Nanobody design against a Flavobacteriaceae molybdopterin synthase sulfur carrier subunit

Target, the molybdopterin synthase sulfur carrier subunit: MEVKLIYHGKLAELMKFATEPFHTEALTAADLSSELLKLHPELANSTFQLAQKNAIISGHDPISEGTIDIFPPFSGG

Starting nanobody, numbered sequentially along its chain: QVQLQESGGGLVQAGGSLRLSCAASGNTDGIYLMGWYRQAPGKEREFVAAIDTRGTTFYADSVKGRFTISRDNAKNTVYLQMNSLKPEDTAVYYCASLVFGYWGQGTQVTVSS

Computed backbone of the complex, before any changes:
């Protein structure tokens, strides 16, 4: 499926771009998260959250074609 | 909410080994990509290793070949086997969920020369 990844805030600076069209074989947020870390190892230097259609997605939540937003995490430890 | 609890830290001589454990509890929906970070005094926190629910592993270059991350999905527990330890591995080791950014309180690892 085709997705449009949008990196927000400090993640856009970390990635050195804000938007990435991406073809994924992932069906869930969990699988997509692992695929993103494999594709962009620098994401390990920050934690992140995924959202689609204005809802946070995680675990076995399905993903669909369209925009997936990637946010920096809540600041903390 | 997810609670992460590290254990297994301590003092070890250079060349020695330690095994860290991280038990996750609470709402485990976001704990499928788990890992370890470390922070030495006066330094920024750095990535060490991560593992997903399928067993795919990711390592920082500084620990490849010496550290092994594993997990037991039935126990929601992630392990870090640290071999061939060096004084520069001295740090507080934090368990983390890489998605959502949940963090444990940390466990001290001290490697004496």
């Amino acid at each position: 499926m085709e997705v449009k990844l949008i990196y927000h805030g400090k993640l856009a600076e970390l990635m050195k771009f804000a938007t990435e069209p991406f073809h994924t074989e992932a069906l869930t947020a969990a699988d997509l998260s692992s695929e993103l870390l494999k594709l962009h190892p620098e994401l390990a230097n920050s934690t992140f959250q995924l959202a689609q259609k204005n809802a946070i997605i995680s675990g076995h939540d399905p993903i669909s074609e369209g925009t997936i937003d990637i946010f920096p995490p809540f600041s903390g430890g | 909410q997810v609670q992460l609890q590290e254990s297994g830290g301590g003092l070890v001589q250079a060349g020695g080994s330690l095994r860290l454990s991280c038990a996750a509890s609470g709402n485990t929906d976001g704990i499928y990509l788990m890992g370890w970070y470390r922070q030495a005094p006066g330094k920024e926190r750095e990535f060490v290793a991560a593992i997903d629910t399928r067993g795919t592993t990711f390592y920082a270059d500084s620990v490849k070949g010496r550290f092994t991350i594993s997990r037991d999905n039935a126990k929601n527990t992630v392990y870090l086997q640290m071999n061939s330890l060096k004084p520069e591995d001295t740090a507080v080791y934090y368990c983390a969920s890489l998605v959502f950014g949940y963090w444990g309180q940390g466990t001290q690892v001290t490697v004496s020369s």

All structures and binding outcomes here are predictions from modelled interfaces, not measurements.

The first mutant combined Y32->H in the binder's CDR1 with G101->I in CDR3. Y32 had packed against target A29, A30, S33, S58 and G59 and hydrogen-bonded to S33, while G101 grazed target T47 and P73. The predicted effect was a decrease in binding. No reliable pose emerged, although the smaller, more polar histidine may have covered its patch less well.

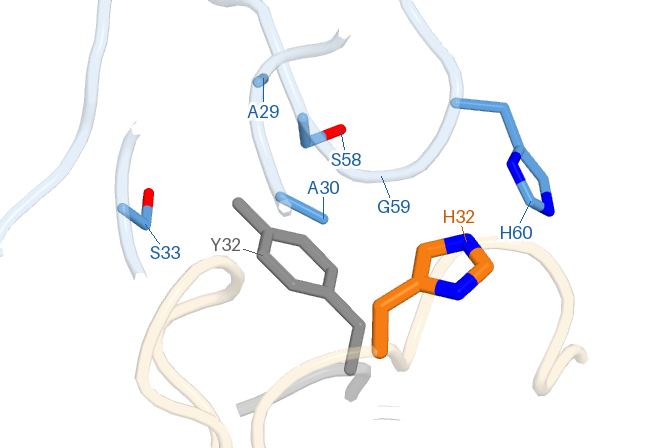
Y32->H by target A29, A30, S33, S58, G59 and H60, with the old side chain gray, the new one orange and target residues blue. Throughout, dashed lines are the polar contacts of just the one model drawn; a bond that most other predictions lack is treated as absent in the text.

Next came F58->W in CDR2, with S97->T and L98->I in CDR3. F58 had rested on target L37 and K38, S97 brushed target T47, and L98 made a backbone-to-backbone hydrogen bond with target F48. With these changes, the model suggested, binding would probably be improved, and all three were kept. W58 added packing on target S34 and a hydrogen bond to the L37 backbone, which phenylalanine's ring cannot donate. I98 kept its backbone bond and also packed on target F48. Either could have helped.

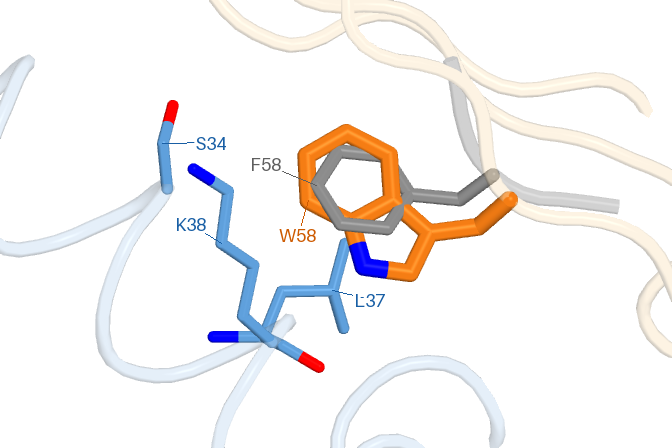
F58->W by target S34, L37 and K38.

F100->I and G101->L followed, both in CDR3. F100 had bonded backbone to backbone with target F48 and lain against Q49, I56 and S58; G101 skimmed target T47, P73 and G76. Against the incumbent, predicted binding was far weaker. The complex could not be placed with confidence, perhaps because two branched side chains disturbed the loop beside target F48.

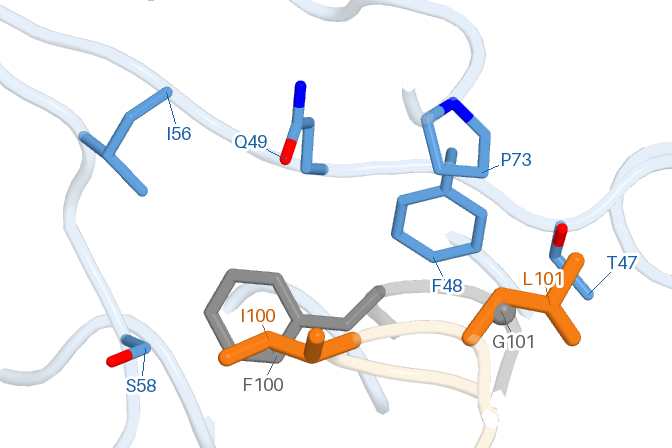
F100->I and G101->L, overlaid on the incumbent's pose, by target T47, F48, Q49, I56, S58 and P73.

Another mutant joined A50->V in CDR2 to V99->I and F100->V. A50 had lightly touched target L37, V99 packed on target F48, and F100 held the contacts just described. Predicted affinity stood far below the incumbent's. With no dependable pose, crowding at 50 or 99 could not be told apart from loss of the ring at 100.

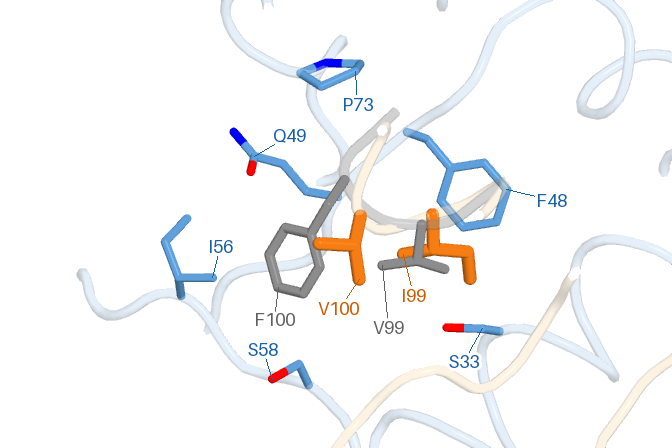
V99->I and F100->V, overlaid on the incumbent's pose, by target S33, F48, Q49, I56, S58 and P73.

Y32->F was then paired with F100->G. In the incumbent, Y32 packed on target A30 and G59 and hydrogen-bonded to the G59 backbone, while F100 still lay on target Q49, I56 and S58. The computed verdict was a gain, and this became the incumbent. F32 packed on target A30, S58 and G59. G100 kept the bond to target F48 and added one from its backbone to Q49, and the binder's framework W103 now packed on target T47. Glycine may have let CDR3 settle closer, though neither change was tested alone.

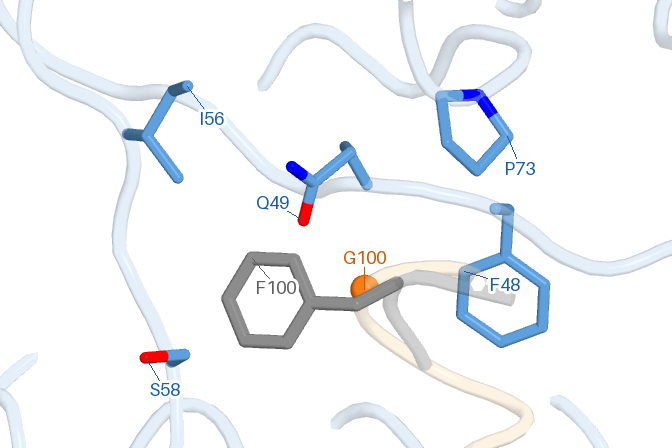
F100->G by target F48, Q49, I56, S58 and P73.

Two CDR2 changes came next, R54->N and W58->F. R54 had formed a salt bridge with target D31, and W58 packed on target L37 and K38 and bonded to the L37 backbone. The predicted change in binding was a decrease. N54 found no stable partner, and F58 kept the packing but not the hydrogen bond. Both polar losses plausibly mattered.

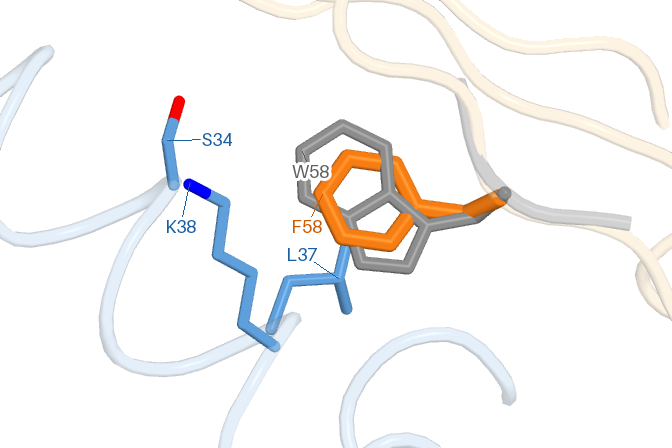
W58->F by target S34, L37 and K38.

R54->D and W58->F altered the same contacts with target D31, L37 and K38, this time alongside T97->S, where T97 had grazed target T47. This mutant's binding was expected to be severely compromised. D54 made no lasting contact, F58 again only packed, and S97 behaved like T97. An acid near target D31 may explain the steeper fall, but the change at 97 cannot be excluded.

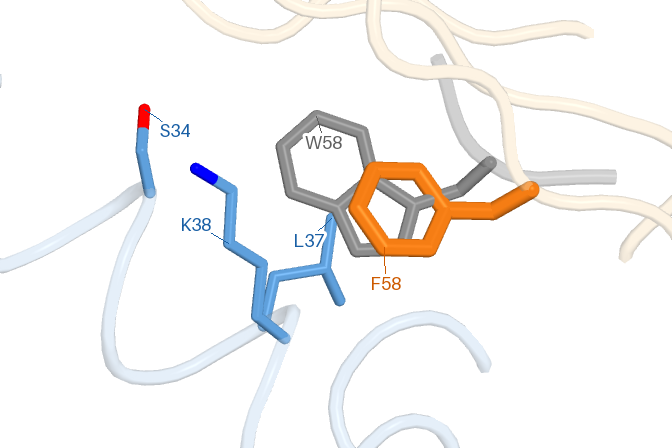
W58->F by target S34, L37 and K38.

In CDR1, D29->E was combined with L33->Y. D29 had just reached target G59, and L33 sat against S33 and L37 on a target helix. Compared with the incumbent, the mutant was modelled as far weaker. It gave no trustworthy pose; tyrosine may have been a poor match for the space leucine filled.

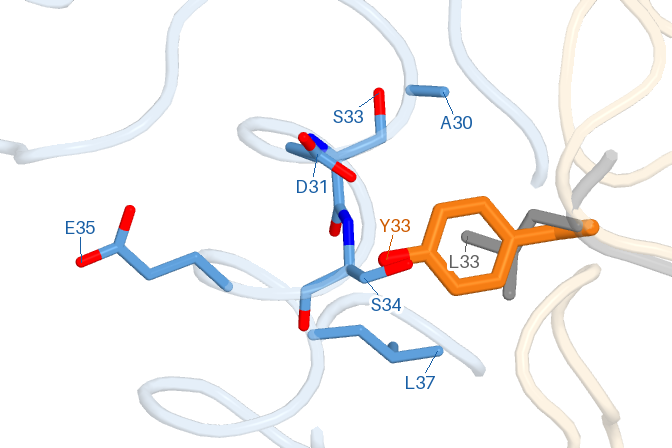
L33->Y, overlaid on the incumbent's pose, by target A30, D31, S33, S34, E35 and L37.

R54->H came with G101->N, changing the salt-bridge partner of target D31 and a glycine that brushed target T47 and P73. Computed affinity stood below the incumbent's. N101 packed on both those residues and hydrogen-bonded to T47, but H54, shorter and mostly uncharged, scarcely reached target D31. The new contacts apparently did not repay the lost bridge.

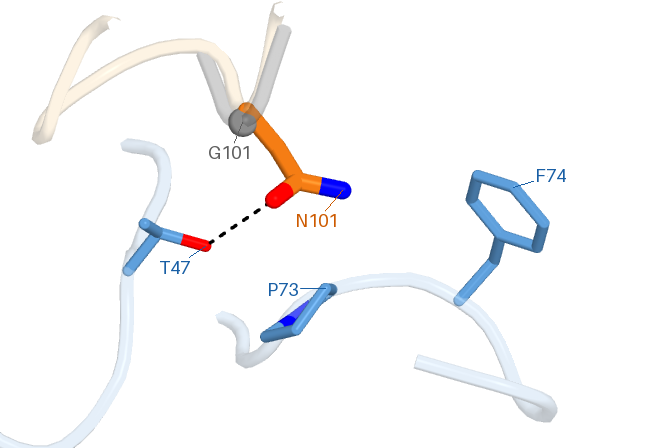
G101->N by target T47, P73 and F74.

The next mutant carried F32->L, T97->V and G100->A. F32 had covered target A30, S58 and G59, T97 skimmed target T47, and the G100 backbone bonded to target F48 and Q49. The predicted verdict was a heavy loss. No pose was convincing, so the lost ring and the lost glycine flexibility remained only candidate causes.

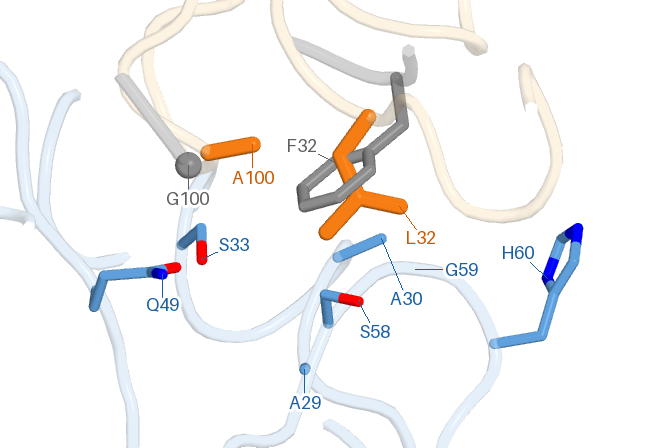
F32->L and G100->A, overlaid on the incumbent's pose, by target A29, A30, S33, Q49, S58, G59 and H60.

T28->I and I31->T changed two CDR1 residues that had no consistent contact with the target. Binding was predicted to increase, and both were carried forward. Neither new residue engaged the target, but the binder's D29 now packed on target G59 and hydrogen-bonded to both the backbone and side chain of H60. The pair probably acted indirectly, by reshaping the loop.

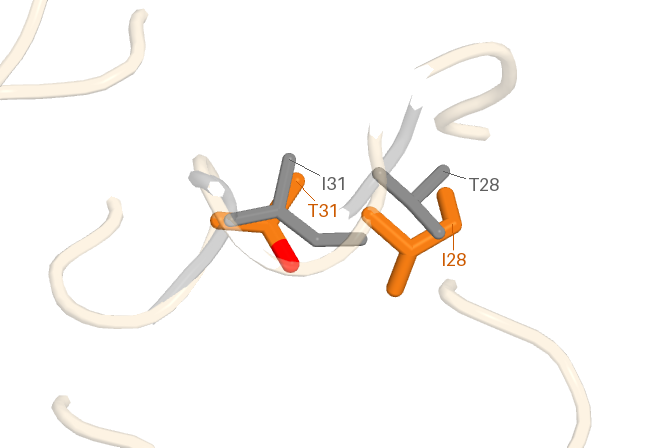
T28->I and I31->T, with no target residue near enough to draw.

L33->P was tried with G100->A. L33 had packed on target S33 and L37, and G100 bonded to the target F48 backbone. With this pair, modelled binding would probably be badly compromised. The pose was uncertain. Proline restricts the backbone and alanine is less flexible than glycine, so either loop may have been distorted.

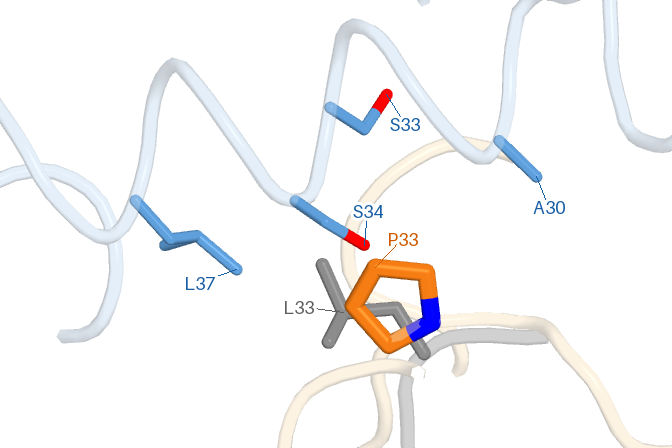
L33->P by target A30, S33, S34 and L37.

L33->M, R54->D and Y102->F touched all three CDRs. L33 had lain on target S33 and L37, R54 bridged to target D31, and Y102 grazed target G76. Relative to the incumbent, predicted binding was much weaker, and the pose shifted. M33 added target S34, binder I98 reached target L37, and binder D52 and D54 both formed salt bridges with target K38. However, F102 had no stable contact, F32 left target A30, and D29 lost its packing on target G59 and its bond to the H60 backbone. The charge reversal may have pulled CDR2 toward K38 at the expense of CDR1.

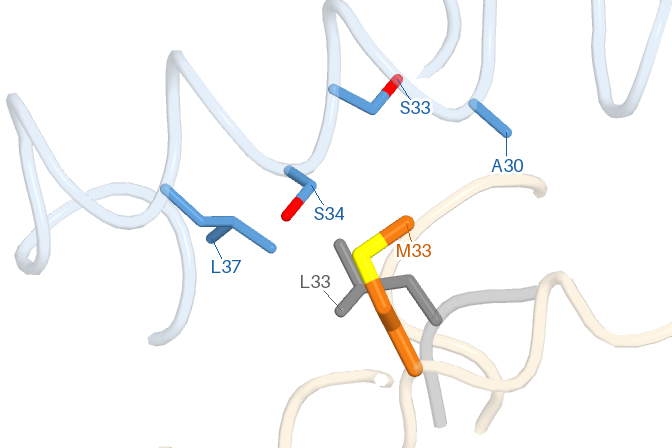
L33->M by target A30, S33, S34 and L37.

G30->S and G100->S replaced two glycines, one brushing target S58 and the other bonded to the target F48 backbone. Expected affinity stood well below the incumbent's. S30 made no steady contact, while S100 kept the backbone bond. These small differences did not explain so large a drop; the loops may have relied on conformations that glycine adopts easily.

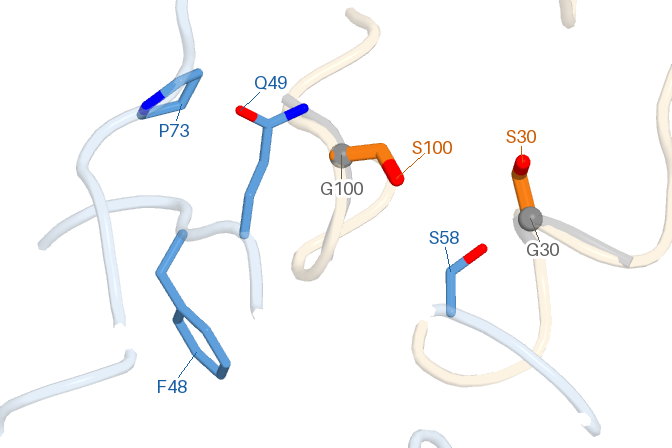
G100->S and G30->S by target F48, Q49, S58 and P73.

F32->Y and I98->L restored two starting residues, together with Y102->F. F32 had packed on target A30 and G59, I98 both packed on and bonded to target F48, and Y102 skimmed target G76. The modelled verdict was a loss. Y32 added target S33 and S58, with a hydrogen bond to S33. L98 kept its backbone bond but packed on target A44 instead of F48, and F102 had no regular partner. The lost F48 packing may have outweighed the additions.

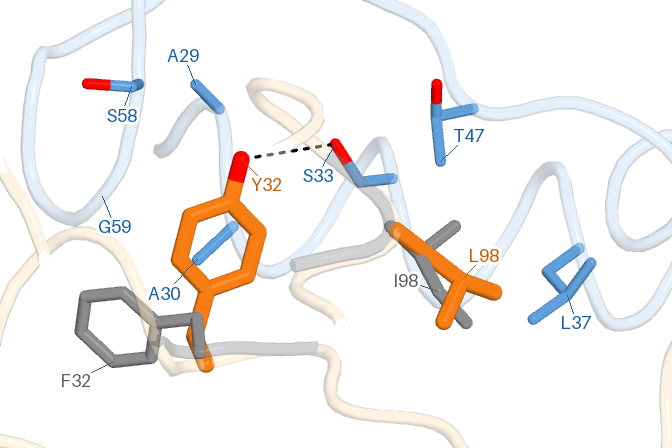
F32->Y and I98->L by target A29, A30, S33, L37, T47, S58 and G59.

F32->N, L33->F and I98->T altered three hydrophobic contacts: F32 with target A30 and G59, L33 with target S33 and L37, and I98 with target F48. The prediction was a large decrease in binding. No reliable pose was found. Smaller polar residues at 32 and 98 probably gave up packing, and the ring at 33 may have fitted poorly.

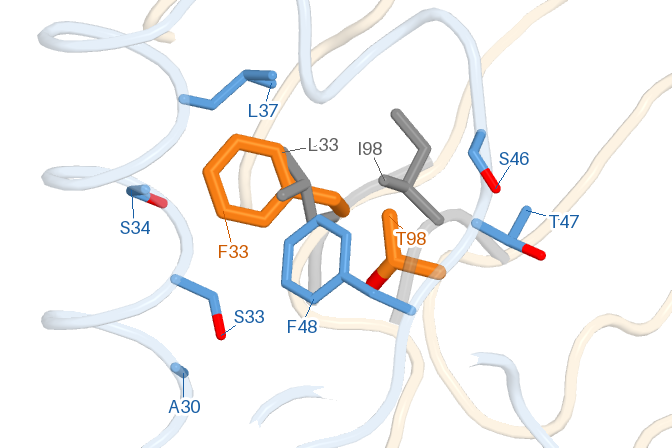
I98->T and L33->F, overlaid on the incumbent's pose, by target A30, S33, S34, L37, S46, T47 and F48.

D29->G, F32->L and D52->Y were made together. D29 had engaged target G59 and H60, F32 covered target A30 and G59, and D52 in CDR2 hydrogen-bonded to target S34. Binding was expected to be greatly compromised by these changes. The model settled on no clear pose, plausibly because two hydrogen-bonding carboxylates and a packing ring went at once.

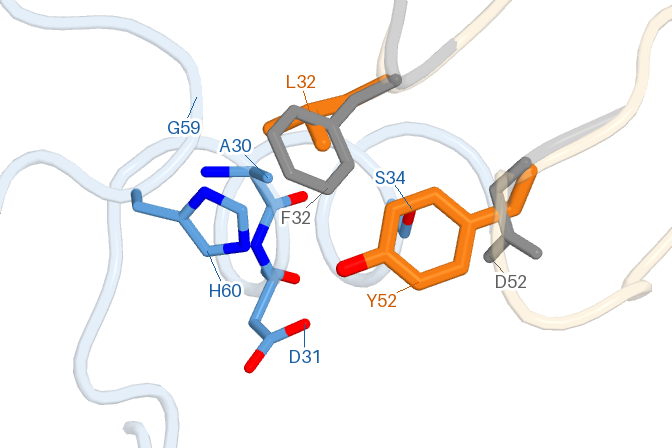
F32->L and D52->Y, overlaid on the incumbent's pose, by target A30, D31, S34, G59 and H60.

The best design overall carried T28->I, I31->T, Y32->F, F58->W, S97->T, L98->I and F100->G. It had a confidently modelled interface and was predicted to bind far better than the start.

Final sequence: QVQLQESGGGLVQAGGSLRLSCAASGNIDGTFLMGWYRQAPGKEREFVAAIDTRGTTWYADSVKGRFTISRDNAKNTVYLQMNSLKPEDTAVYYCATIVGGYWGQGTQVTVSS

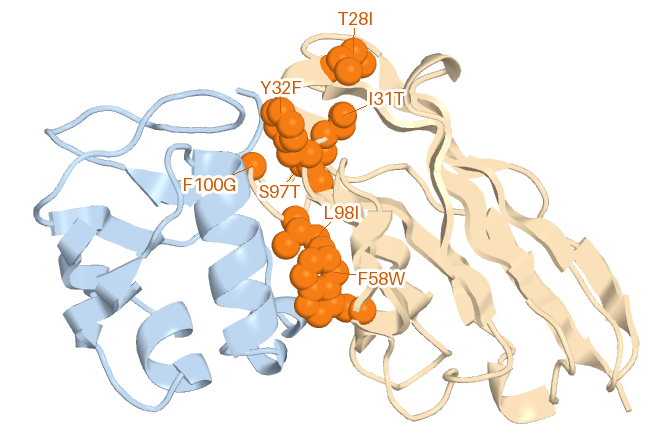
The whole final complex, with the target pale blue, the binder pale orange and side chains that differ from the start as orange spheres.

The predictions favored a binder that held three parts of this target. Along the helix from target A30 to K38, they favored leucine at 33 against S33 and L37, aspartate at 52 bonding to S34, arginine at 54 pairing with D31, and tryptophan at 58 to both pack on L37 and bond to its backbone. At the target's G59 and H60 loop, they favored phenylalanine at 32 and aspartate at 29, seemingly positioned by I28 and T31. Around target F48, they favored backbone hydrogen bonds from 98 and 100, with I98 and V99 supplying hydrophobic packing and glycine at 100. The binder's framework Y37, F47 and W103 completed that edge at target A44 and T47.

The predictions argued against giving up the positive charge at 54, especially for an acid, and against replacing L33, putting histidine, leucine or asparagine at 32, or substituting the glycines at 30, 100 and 101. Since every mutant combined changes, these preferences rest on combinations, and none was established for a single residue alone.